# Substitutions in an antibody against PLK4

The target is the cryptic POLO box 1 (CPB1) domain of the serine/threonine-protein kinase PLK4 from Aedes aegypti.

Target sequence: KKRLDIPPLNTARLLPNRHKTKNAILSIRSSGEVVLEFIKFKTRYKENRVVDVCRISSDGLRFVLYHPDGGKGVPIEEEPPDLPPGGADSIFSYENLPEKHWKKYQYAARFVQMVKAK

Starting antibody Fv, numbered sequentially along each chain: VH: QVQLQQSGPRLVRPSQTLSLTCAISGDSISSENVVLSWIRQSPSRGLEWLGRTYYYSRWHDDYAVSVKSRITVNPDTSRNQFTLQLNSVTPEDTALYYCARNSDGDILRFDVLGYWGQGTLVTVSS VL: QSALTQPASVSGSPGQSITISCTGTSSDIGYFNAVSWYQQHPDKAPKVLLYEVDERPSGVSSRFSGSKSGNTASLTISGLQAEDQADYHCSSLTKSMLIVFGGGTKLTVL

Here is the predicted structure of the unmutated complex.
């Protein structure tokens, strides 16, 4: 059985941070939670909107995924979008993270390590 | 279209400072997702990443452990260029030197070197 | 010496498949799964073939594929063609966010 083979990320002792790339906004929250907001240009709204959100616990052991406004997305704001009223679309442990989400986790881990190296 | 053009002397004497310049067109070096690197290549050691500079709220640099005591990489935003300075060179520093820039405009993918200069062969010899 | 170990040379005949390995320590290659492969023809700068172990940039043939198990990454070239004759370099992002390269592999197409 294949498993994610990089160590869990950890944000202990890191200060909050926010960084925007072309397609994502990456944050470390005051709680230590890591948040990835994936951005897509929406032609109907003529603007970039947050369409997917991944939240990873400070110890790297819990992964939460949701789609704001049913995937229509929401405007980019300073705070990440809240969970939908119905809850997250998916919740996984680090140990059982499906392969289709490994690259998202790895991307977050790079961000955390970049912050540590500063 | 991003292009990198290198310049600098091709012969340097031992104990002197090797200095090279890389000019970038098609992109701003002060963009917060652009990462600029120097790499060298020799027959005996292959490709060696030397260091990088990038802008994220302020200028940052990171250097390979092997050269950290001797290297400086400096941006020049007014000319959209960056330089390599390697102090106290020896013949072991003889190599083909490349500048490079990350493929995506994404600081977190700085390890993917998609744009390279033409290369400058620098010989360190007395 | 190079932080990542590659075979010095590999050869194959047109139409065959070959695999080039790239091995390092866990801190050099095993931390982020951020392995890239570069193709370099004589007198040319390296060109990205793969990144993040197995992702192909636009314009790179699907004959090039990658994998990683533990601290060893592999580049596989299927359906070898004469133009594949080149040097191949692996690189990785270390735990300290530095870049390290392999020693390079010369591929000869017989």
């Amino acid at each position: 059985k294949k498993r994610l083979d990089i160590p869990p990320l950890n944000t202990a002792r890191l200060l909050p941070n926010r960084h925007k790339t072309k397609n994502a906004i990456l944050s470390i929250r005051s709680s230590g939670e890591v948040v990835l907001e994936f951005i897509k240009f929406k032609t109907r709204y003529k603007e970039n909107r947050v369409v997917d959100v991944c939240r990873i616990s400070s110890d790297g052991l819990r992964f939460v995924l949701y789609h704001p406004d049913g995937g229509k997305g929401v405007p980019i704001e300073e705070e990440p979008p809240d969970l939908p009223p119905g809850g997250a679309d998916s919740i996984f442990s680090y140990e059982n993270l499906p392969e289709k989400h490994w690259k998202k986790y790895q991307y977050a881990a790079r961000f955390v390590q970049m912050v540590k190296a500063k | 279209q991003v292009q990198l053009q290198q310049s600098g002397p091709r012969l340097v004497r031992p104990s002197q400072t090797l200095s090279l310049t890389c000019a970038i067109s098609g992109d701003s070096i002060s963009s917060e997702n652009v990462v600029l690197s120097w790499i060298r290549q020799s027959p005996s050691r292959g490709l060696e990443w030397l260091g990088r500079t990038y802008y994220y709220s302020r200028w940052h640099d990171d250097y390979a452990v092997s050269v950290k005591s001797r290297i400086t990489v400096n941006p020049d935003t007014s000319r959209n260029q960056f330089t390599l300075q390697l102090n106290s060179v020896t013949p072991e520093d003889t190599a083909l030197y490349y500048c490079a820039r990350n493929s995506d405009g994404d600081i977190l993918r700085f390890d993917v070197l998609g744009y390279w200069g033409q290369g400058t062969l620098v010989t360190v010899s007395s | 010496q190079s932080a990542l170990t590659q075979p010095a040379s590999v050869s194959g005949s047109p139409g065959q498949s070959i695999t080039i390995s790239c091995t390092g320590t866990s801190s050099d290659i095993g931390y982020f799964n951020a392995v890239s492969w570069y193709q370099q023809h004589p007198d040319k700068a390296p060109k990205v073939l793969l990144y993040e172990v197995d992702e192909r940039p636009s314009g790179v043939s699907s004959r090039f594929s990658g994998s990683k198990s533990g601290n060893t990454a592999s580049l596989t070239i299927s359906g070898l063609q004469a133009e594949d004759q080149a040097d191949y370099h692996c690189s990785s992002l270390t735990k300290s966010m530095l870049i390290v390269f392999g020693g390079g592999t010369k591929l000869t197409v017989l």

All structures and binding effects described here are computed predictions, not laboratory measurements.

## Heavy Y56N

Problem: What happens when a tyrosine in CDR-H2 shrinks to asparagine, as in heavy Y56N?

Solution: The substitution is predicted to be helpful, and this mutant becomes the working design. Heavy Y56 hydrogen-bonds to target N17, H19 and the R18 backbone. Asparagine keeps the H19 bond, trades the others for one to the K20 backbone, and rests against both H19 and K20. Heavy N33 meanwhile gives up its bonds to those two target residues. The short amide seems to suit this strand better than the long ring.

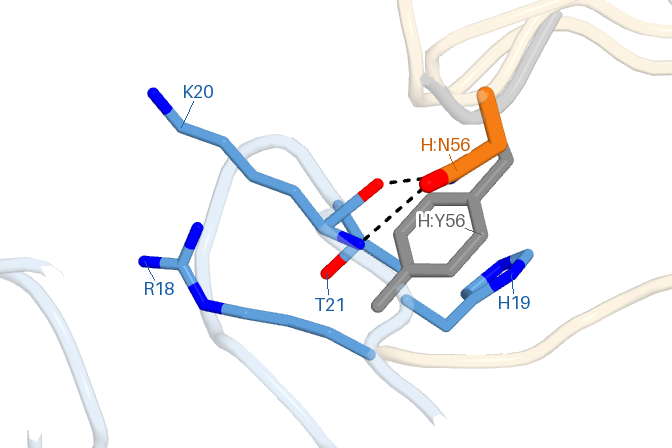
Heavy Y56N beside target R18 to T21, with the old binder laid onto the new pose, the old side chain gray, the new one orange and target residues blue. These views use one predicted model apiece and draw its polar contacts as dashes; some don't hold up in repeat predictions, and the text doesn't count them.

## Heavy E32N and N56S

Problem: How does the design fare with heavy E32N in CDR-H1 and heavy N56S in CDR-H2?

Solution: The pair is predicted to be harmful and is dropped. Heavy S56 still hydrogen-bonds to target H19, but loses asparagine's packing and its bond to the K20 backbone. Heavy N32 stays against target T21 while letting go of K20. Both positions thus withdraw from K20, a plausible cost that cannot be assigned to either alone.

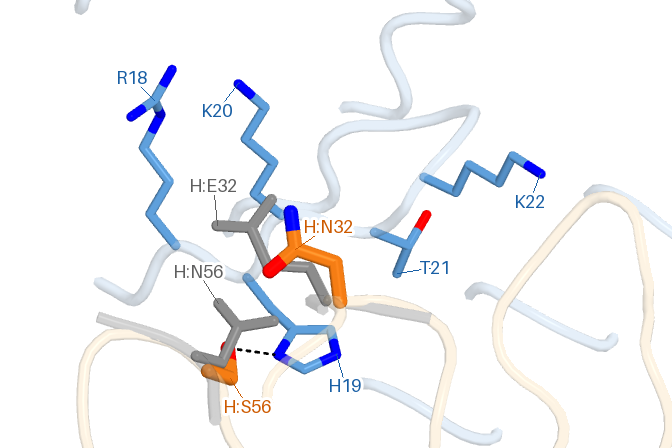
Heavy N56S and E32N, with target R18 to K22.

## Heavy N56E and light L93Y

Problem: Heavy N56E adds a charge to CDR-H2, and light L93Y adds a ring to CDR-L3. What follows?

Solution: This mutant is predicted to be very harmful, so the working design stands. Heavy E56 keeps its hold on target H19 but not on K20. Light L93 lies against target R110, which the bulkier tyrosine only grazes. Either loss could contribute.

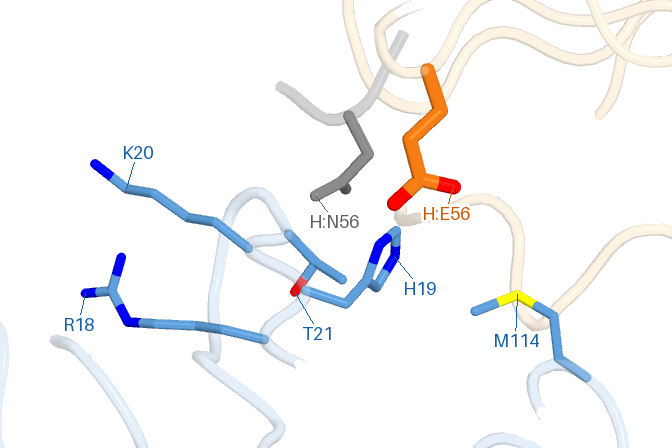
Heavy N56E near target H19, K20 and M114.

## Heavy D106Y and light M97Y

Problem: What is the effect of a new tyrosine in each CDR3, through heavy D106Y and light M97Y?

Solution: Together they are predicted to be strongly harmful, and neither is kept. Heavy D106 has no steady partner, whereas tyrosine meets target F38 and bonds through its backbone to N23. Light Y97 covers target R110, Q113 and M114, just as methionine does. These local contacts do not explain the result, though elsewhere heavy E32 and N56 both lose their packing against target K20.

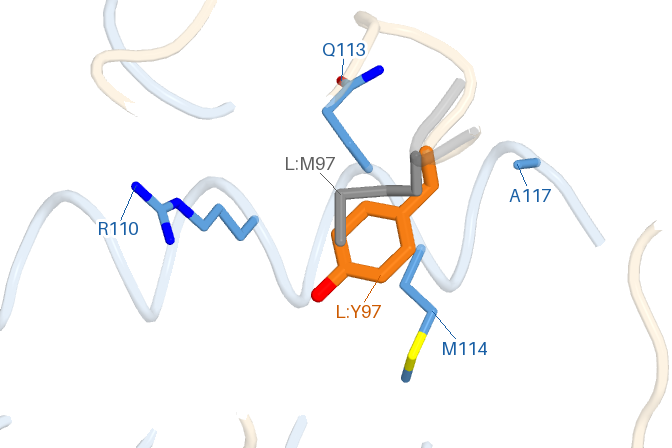
Light M97Y with target R110, Q113, M114 and A117.

## Heavy S57Y and light N33D

Problem: Does the design gain or lose from heavy S57Y in CDR-H2 with light N33D in CDR-L1?

Solution: It gains: the pair is predicted to be helpful and enters the working design. Heavy S57 makes no lasting contact, but tyrosine hydrogen-bonds to target R18 and lies along R18 and K20, whose long side chains offer a ring a good surface. Light D33 exchanges asparagine's hydrogen bond to target D5 for one to Q106, and adds backbone bonds to Q106 and R110. The combined gains apparently outweigh placing its negative charge near target D5, although neither substitution is tested alone.

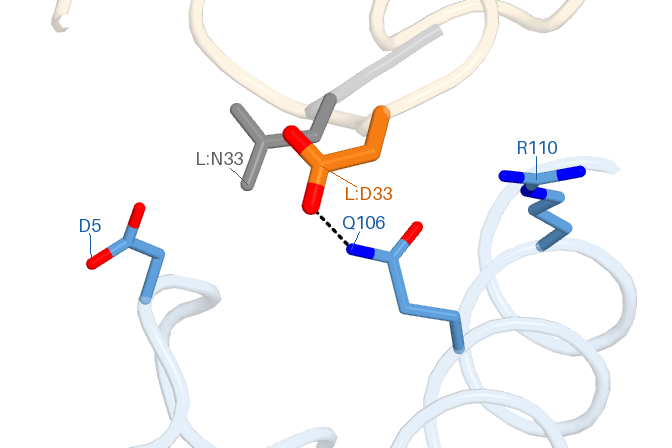
Light N33D among target D5, Q106 and R110.

## Heavy N33G and G105N

Problem: Heavy N33G puts a glycine into CDR-H1 while heavy G105N removes one from CDR-H3. How does this mutant compare?

Solution: The exchange is predicted to be harmful and is set aside. Heavy N33 leans on target K22 and bonds to its backbone, while glycine, lacking a side chain, only skims that loop. Heavy position 105 hardly reaches target N23 in either form. The lost K22 contacts are a likely cause, though altered loop flexibility may also matter.

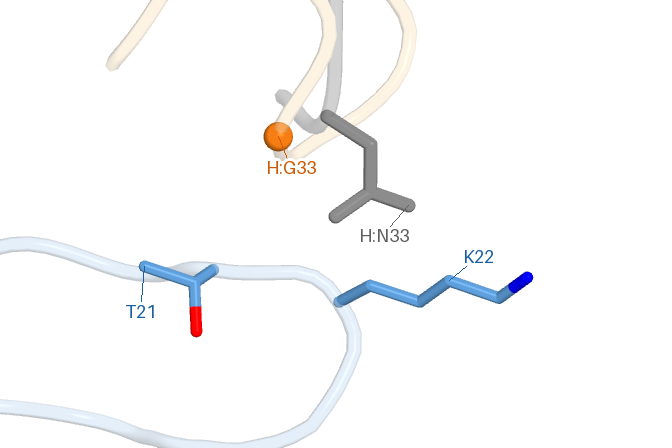
Heavy N33G next to target T21 and K22.

## Heavy H60N

Problem: What does replacing a CDR-H2 histidine with a smaller amide, heavy H60N, do?

Solution: It is predicted to be harmful, so histidine stays. Both residues merely brush target K118, which explains little. The effect may be indirect, since heavy Y54 loses its hydrogen bond to target K118 and CDR-H3 loses packing against target L26 and R110, despite new polar contacts elsewhere.

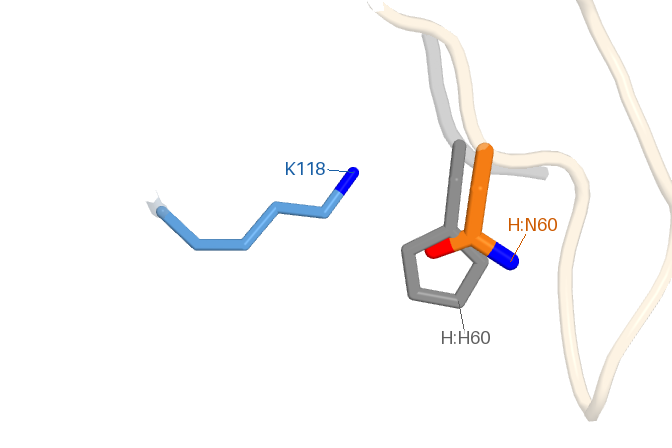
Heavy H60N and target K118.

## Light M97Q

Problem: Light M97Q makes a CDR-L3 side chain more polar at similar length. What is the result?

Solution: Glutamine is predicted to be harmful here and is not adopted. Methionine packs against R110, Q113 and M114 on the target helix, and glutamine keeps only the last two. Heavy L108 also loses its packing against target H19 and R110. A flexible, nonpolar side chain probably fits this patch better than an amide.

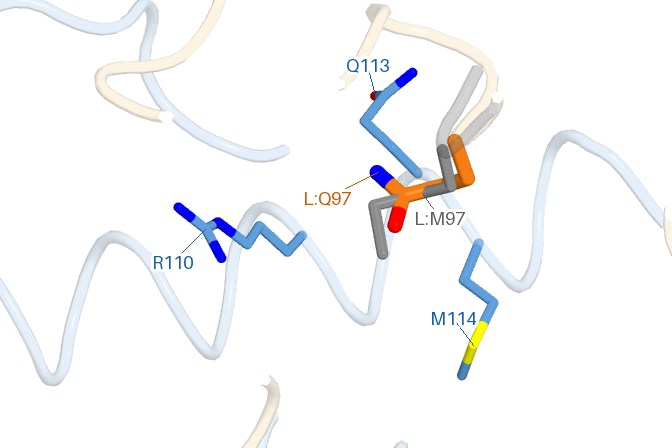
Light M97Q facing target R110, Q113 and M114.

## Heavy N56Y and D106Y

Problem: How does the design respond to tyrosines in CDR-H2 and CDR-H3, through heavy N56Y and D106Y?

Solution: The combination is predicted to be severely harmful and is discarded. In the working design, heavy N56 bonds to target H19 and the K20 backbone, and heavy D106 lightly touches target T21, N23 and A24. The mutant cannot be placed reliably on the target, so its contacts offer no explanation.

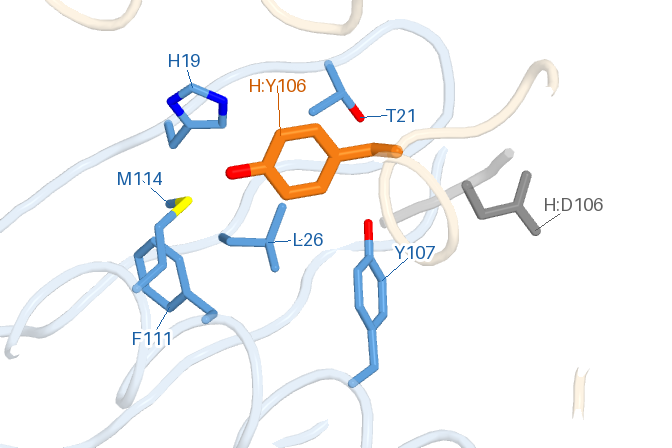
Heavy D106Y, with the old binder laid onto the new pose and target residues including H19, L26, Y107 and F111.

## Heavy R109W and light L93D

Problem: What comes of pairing heavy R109W in CDR-H3 with light L93D in CDR-L3?

Solution: The working design stays, because this pair is predicted to be very harmful. Heavy R109 scarcely meets target Y107, while tryptophan spreads across H19, T21, Y107, R110 and M114. Light D93 keeps leucine's contact with target R110 and adds a salt bridge. Those gains do not account for the outcome. Burying a charge may be costly, as may losing the bonds from heavy N33 and Y54 to target K22 and K118.

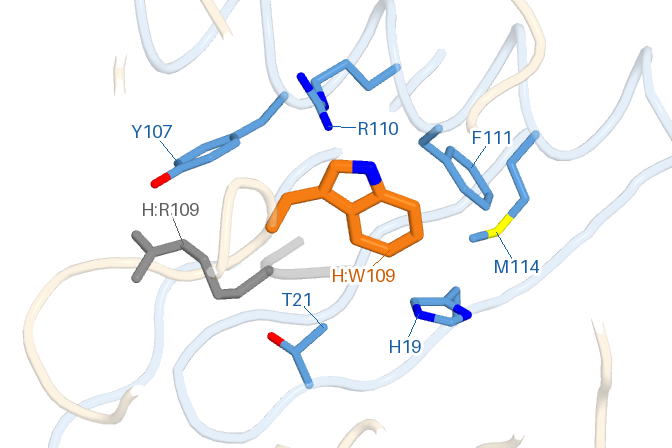
Heavy R109W amid target H19, T21, Y107, R110, F111 and M114.

## Heavy E32A and N56Q

Problem: Heavy E32A trims a CDR-H1 side chain, and heavy N56Q lengthens one in CDR-H2. Which way does the prediction move?

Solution: These substitutions are predicted to be harmful and are left behind. Heavy A32 loses glutamate's packing against target K20 and T21. Heavy Q56 keeps the bond to the target K20 backbone and still touches H19, but no longer hydrogen-bonds to it. The extra methylene may misplace the amide, though the alanine could share the blame.

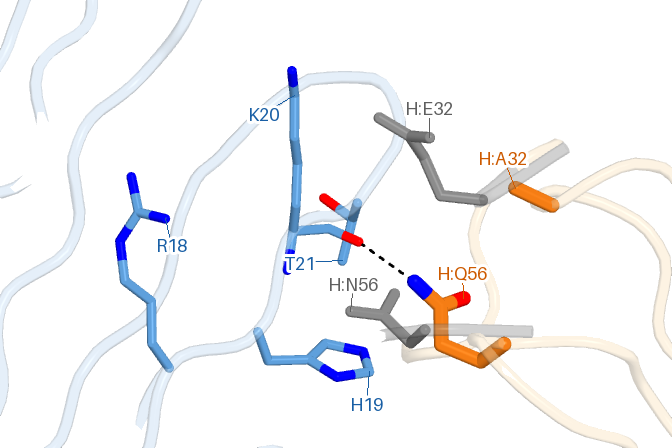
Heavy N56Q and E32A alongside target R18 to T21.

## Heavy G105N and D111N

Problem: What do two new asparagines in CDR-H3, heavy G105N and D111N, bring?

Solution: They are predicted to be slightly helpful, and both join the working design. Heavy N105, like glycine, only grazes the target loop around N23, and heavy position 111 has no steady contact before or after. Any benefit is probably indirect: heavy L108 gains a backbone bond to target R110 and packing against M114. Heavy G105N also appears in the unfavorable pairing with N33G, so its own contribution is unclear.

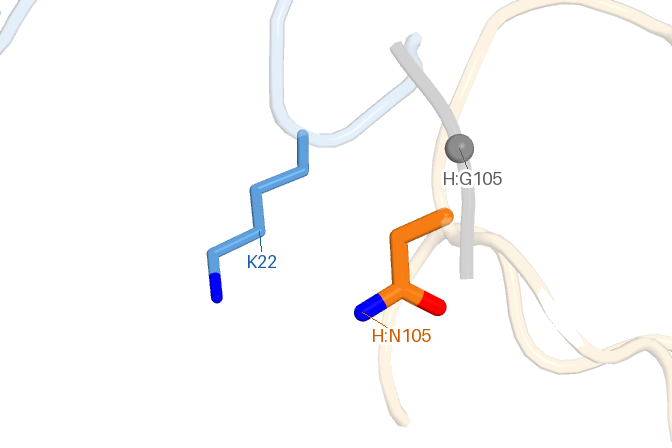
Heavy G105N near target K22.

## Heavy E32D

Problem: Heavy E32D shortens a CDR-H1 side chain and keeps its charge. What is the effect?

Solution: It is predicted to be harmless but no real gain, so glutamate remains. Heavy E32 rests on target T21, whereas aspartate turns to K20 and forms a salt bridge. Water may compete for these charges, leaving the new pairing worth about as much as the old contact.

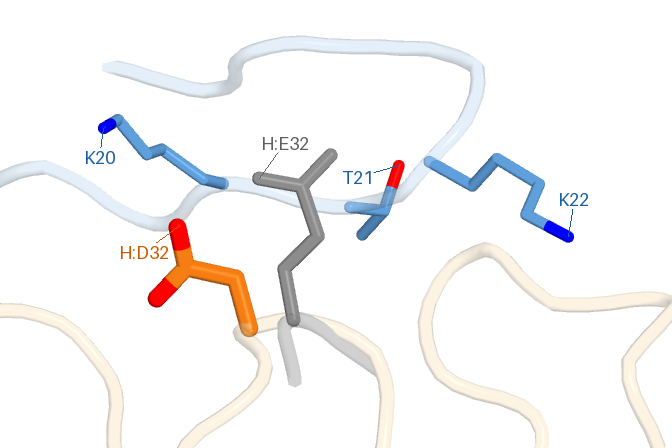
Heavy E32D with target K20, T21 and K22.

## Heavy N56Y

Problem: With its neighbors now changed, how does CDR-H2 take heavy N56Y alone?

Solution: Restoring tyrosine is predicted to be harmful, and asparagine is retained. The binder shifts, with heavy Y56 bonding to target N17 and packing against H19, M114 and K118. Asparagine's bonds to target H19 and the K20 backbone disappear, and heavy Y57 leaves target R18 and K20. This suggests that the small amide also lets its neighbor settle on the strand.

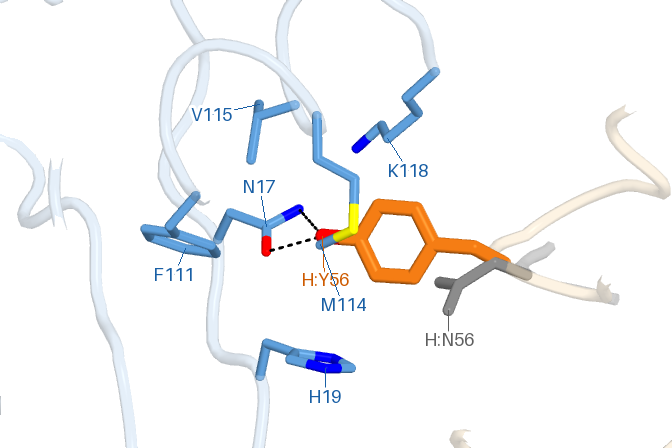
Heavy N56Y, with the old binder laid onto the new pose, near target N17, H19, M114 and K118.

## The resulting design

The best design carries heavy Y56N, S57Y, G105N and D111N, plus light N33D. It is predicted to be far better than the start, with a confidently modelled interface.

Final sequence: VH: QVQLQQSGPRLVRPSQTLSLTCAISGDSISSENVVLSWIRQSPSRGLEWLGRTYYNYRWHDDYAVSVKSRITVNPDTSRNQFTLQLNSVTPEDTALYYCARNSDNDILRFNVLGYWGQGTLVTVSS VL: QSALTQPASVSGSPGQSITISCTGTSSDIGYFDAVSWYQQHPDKAPKVLLYEVDERPSGVSSRFSGSKSGNTASLTISGLQAEDQADYHCSSLTKSMLIVFGGGTKLTVL

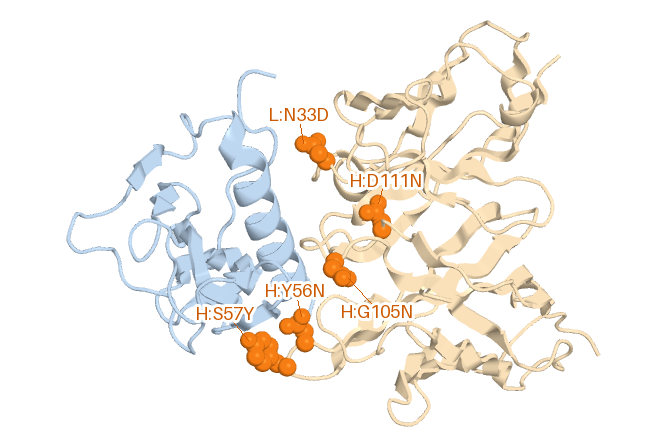
The whole final complex, with the target pale blue, the binder pale orange and side chains that differ from the start as orange spheres.

## What this target wants from a binder

Along the target strand from R18 to K20, the predictions favor asparagine at heavy 56, the only residue tried there that bonds to both H19 and the K20 backbone. Tyrosine at heavy 57 appears to complement it, though its benefit is not separated from that of light D33.

On the target helix, they favor nonpolar side chains around R110 and M114: heavy L108 and F110, and light F32, L93 and M97. Acidic residues meet the target's positive charges, with light E52 pairing with R110, light E55 with K103, and heavy D62 with K118, which also bonds to heavy Y54.

The predictions disfavor tyrosine at heavy 56, asparagine at heavy 60 and glutamine at light 97. Large rings at heavy 106 or 109 and replacements of light L93 also warrant caution, although they are tested only in pairs. Extra contacts alone do not ensure a better prediction, especially when established ones are lost along the way.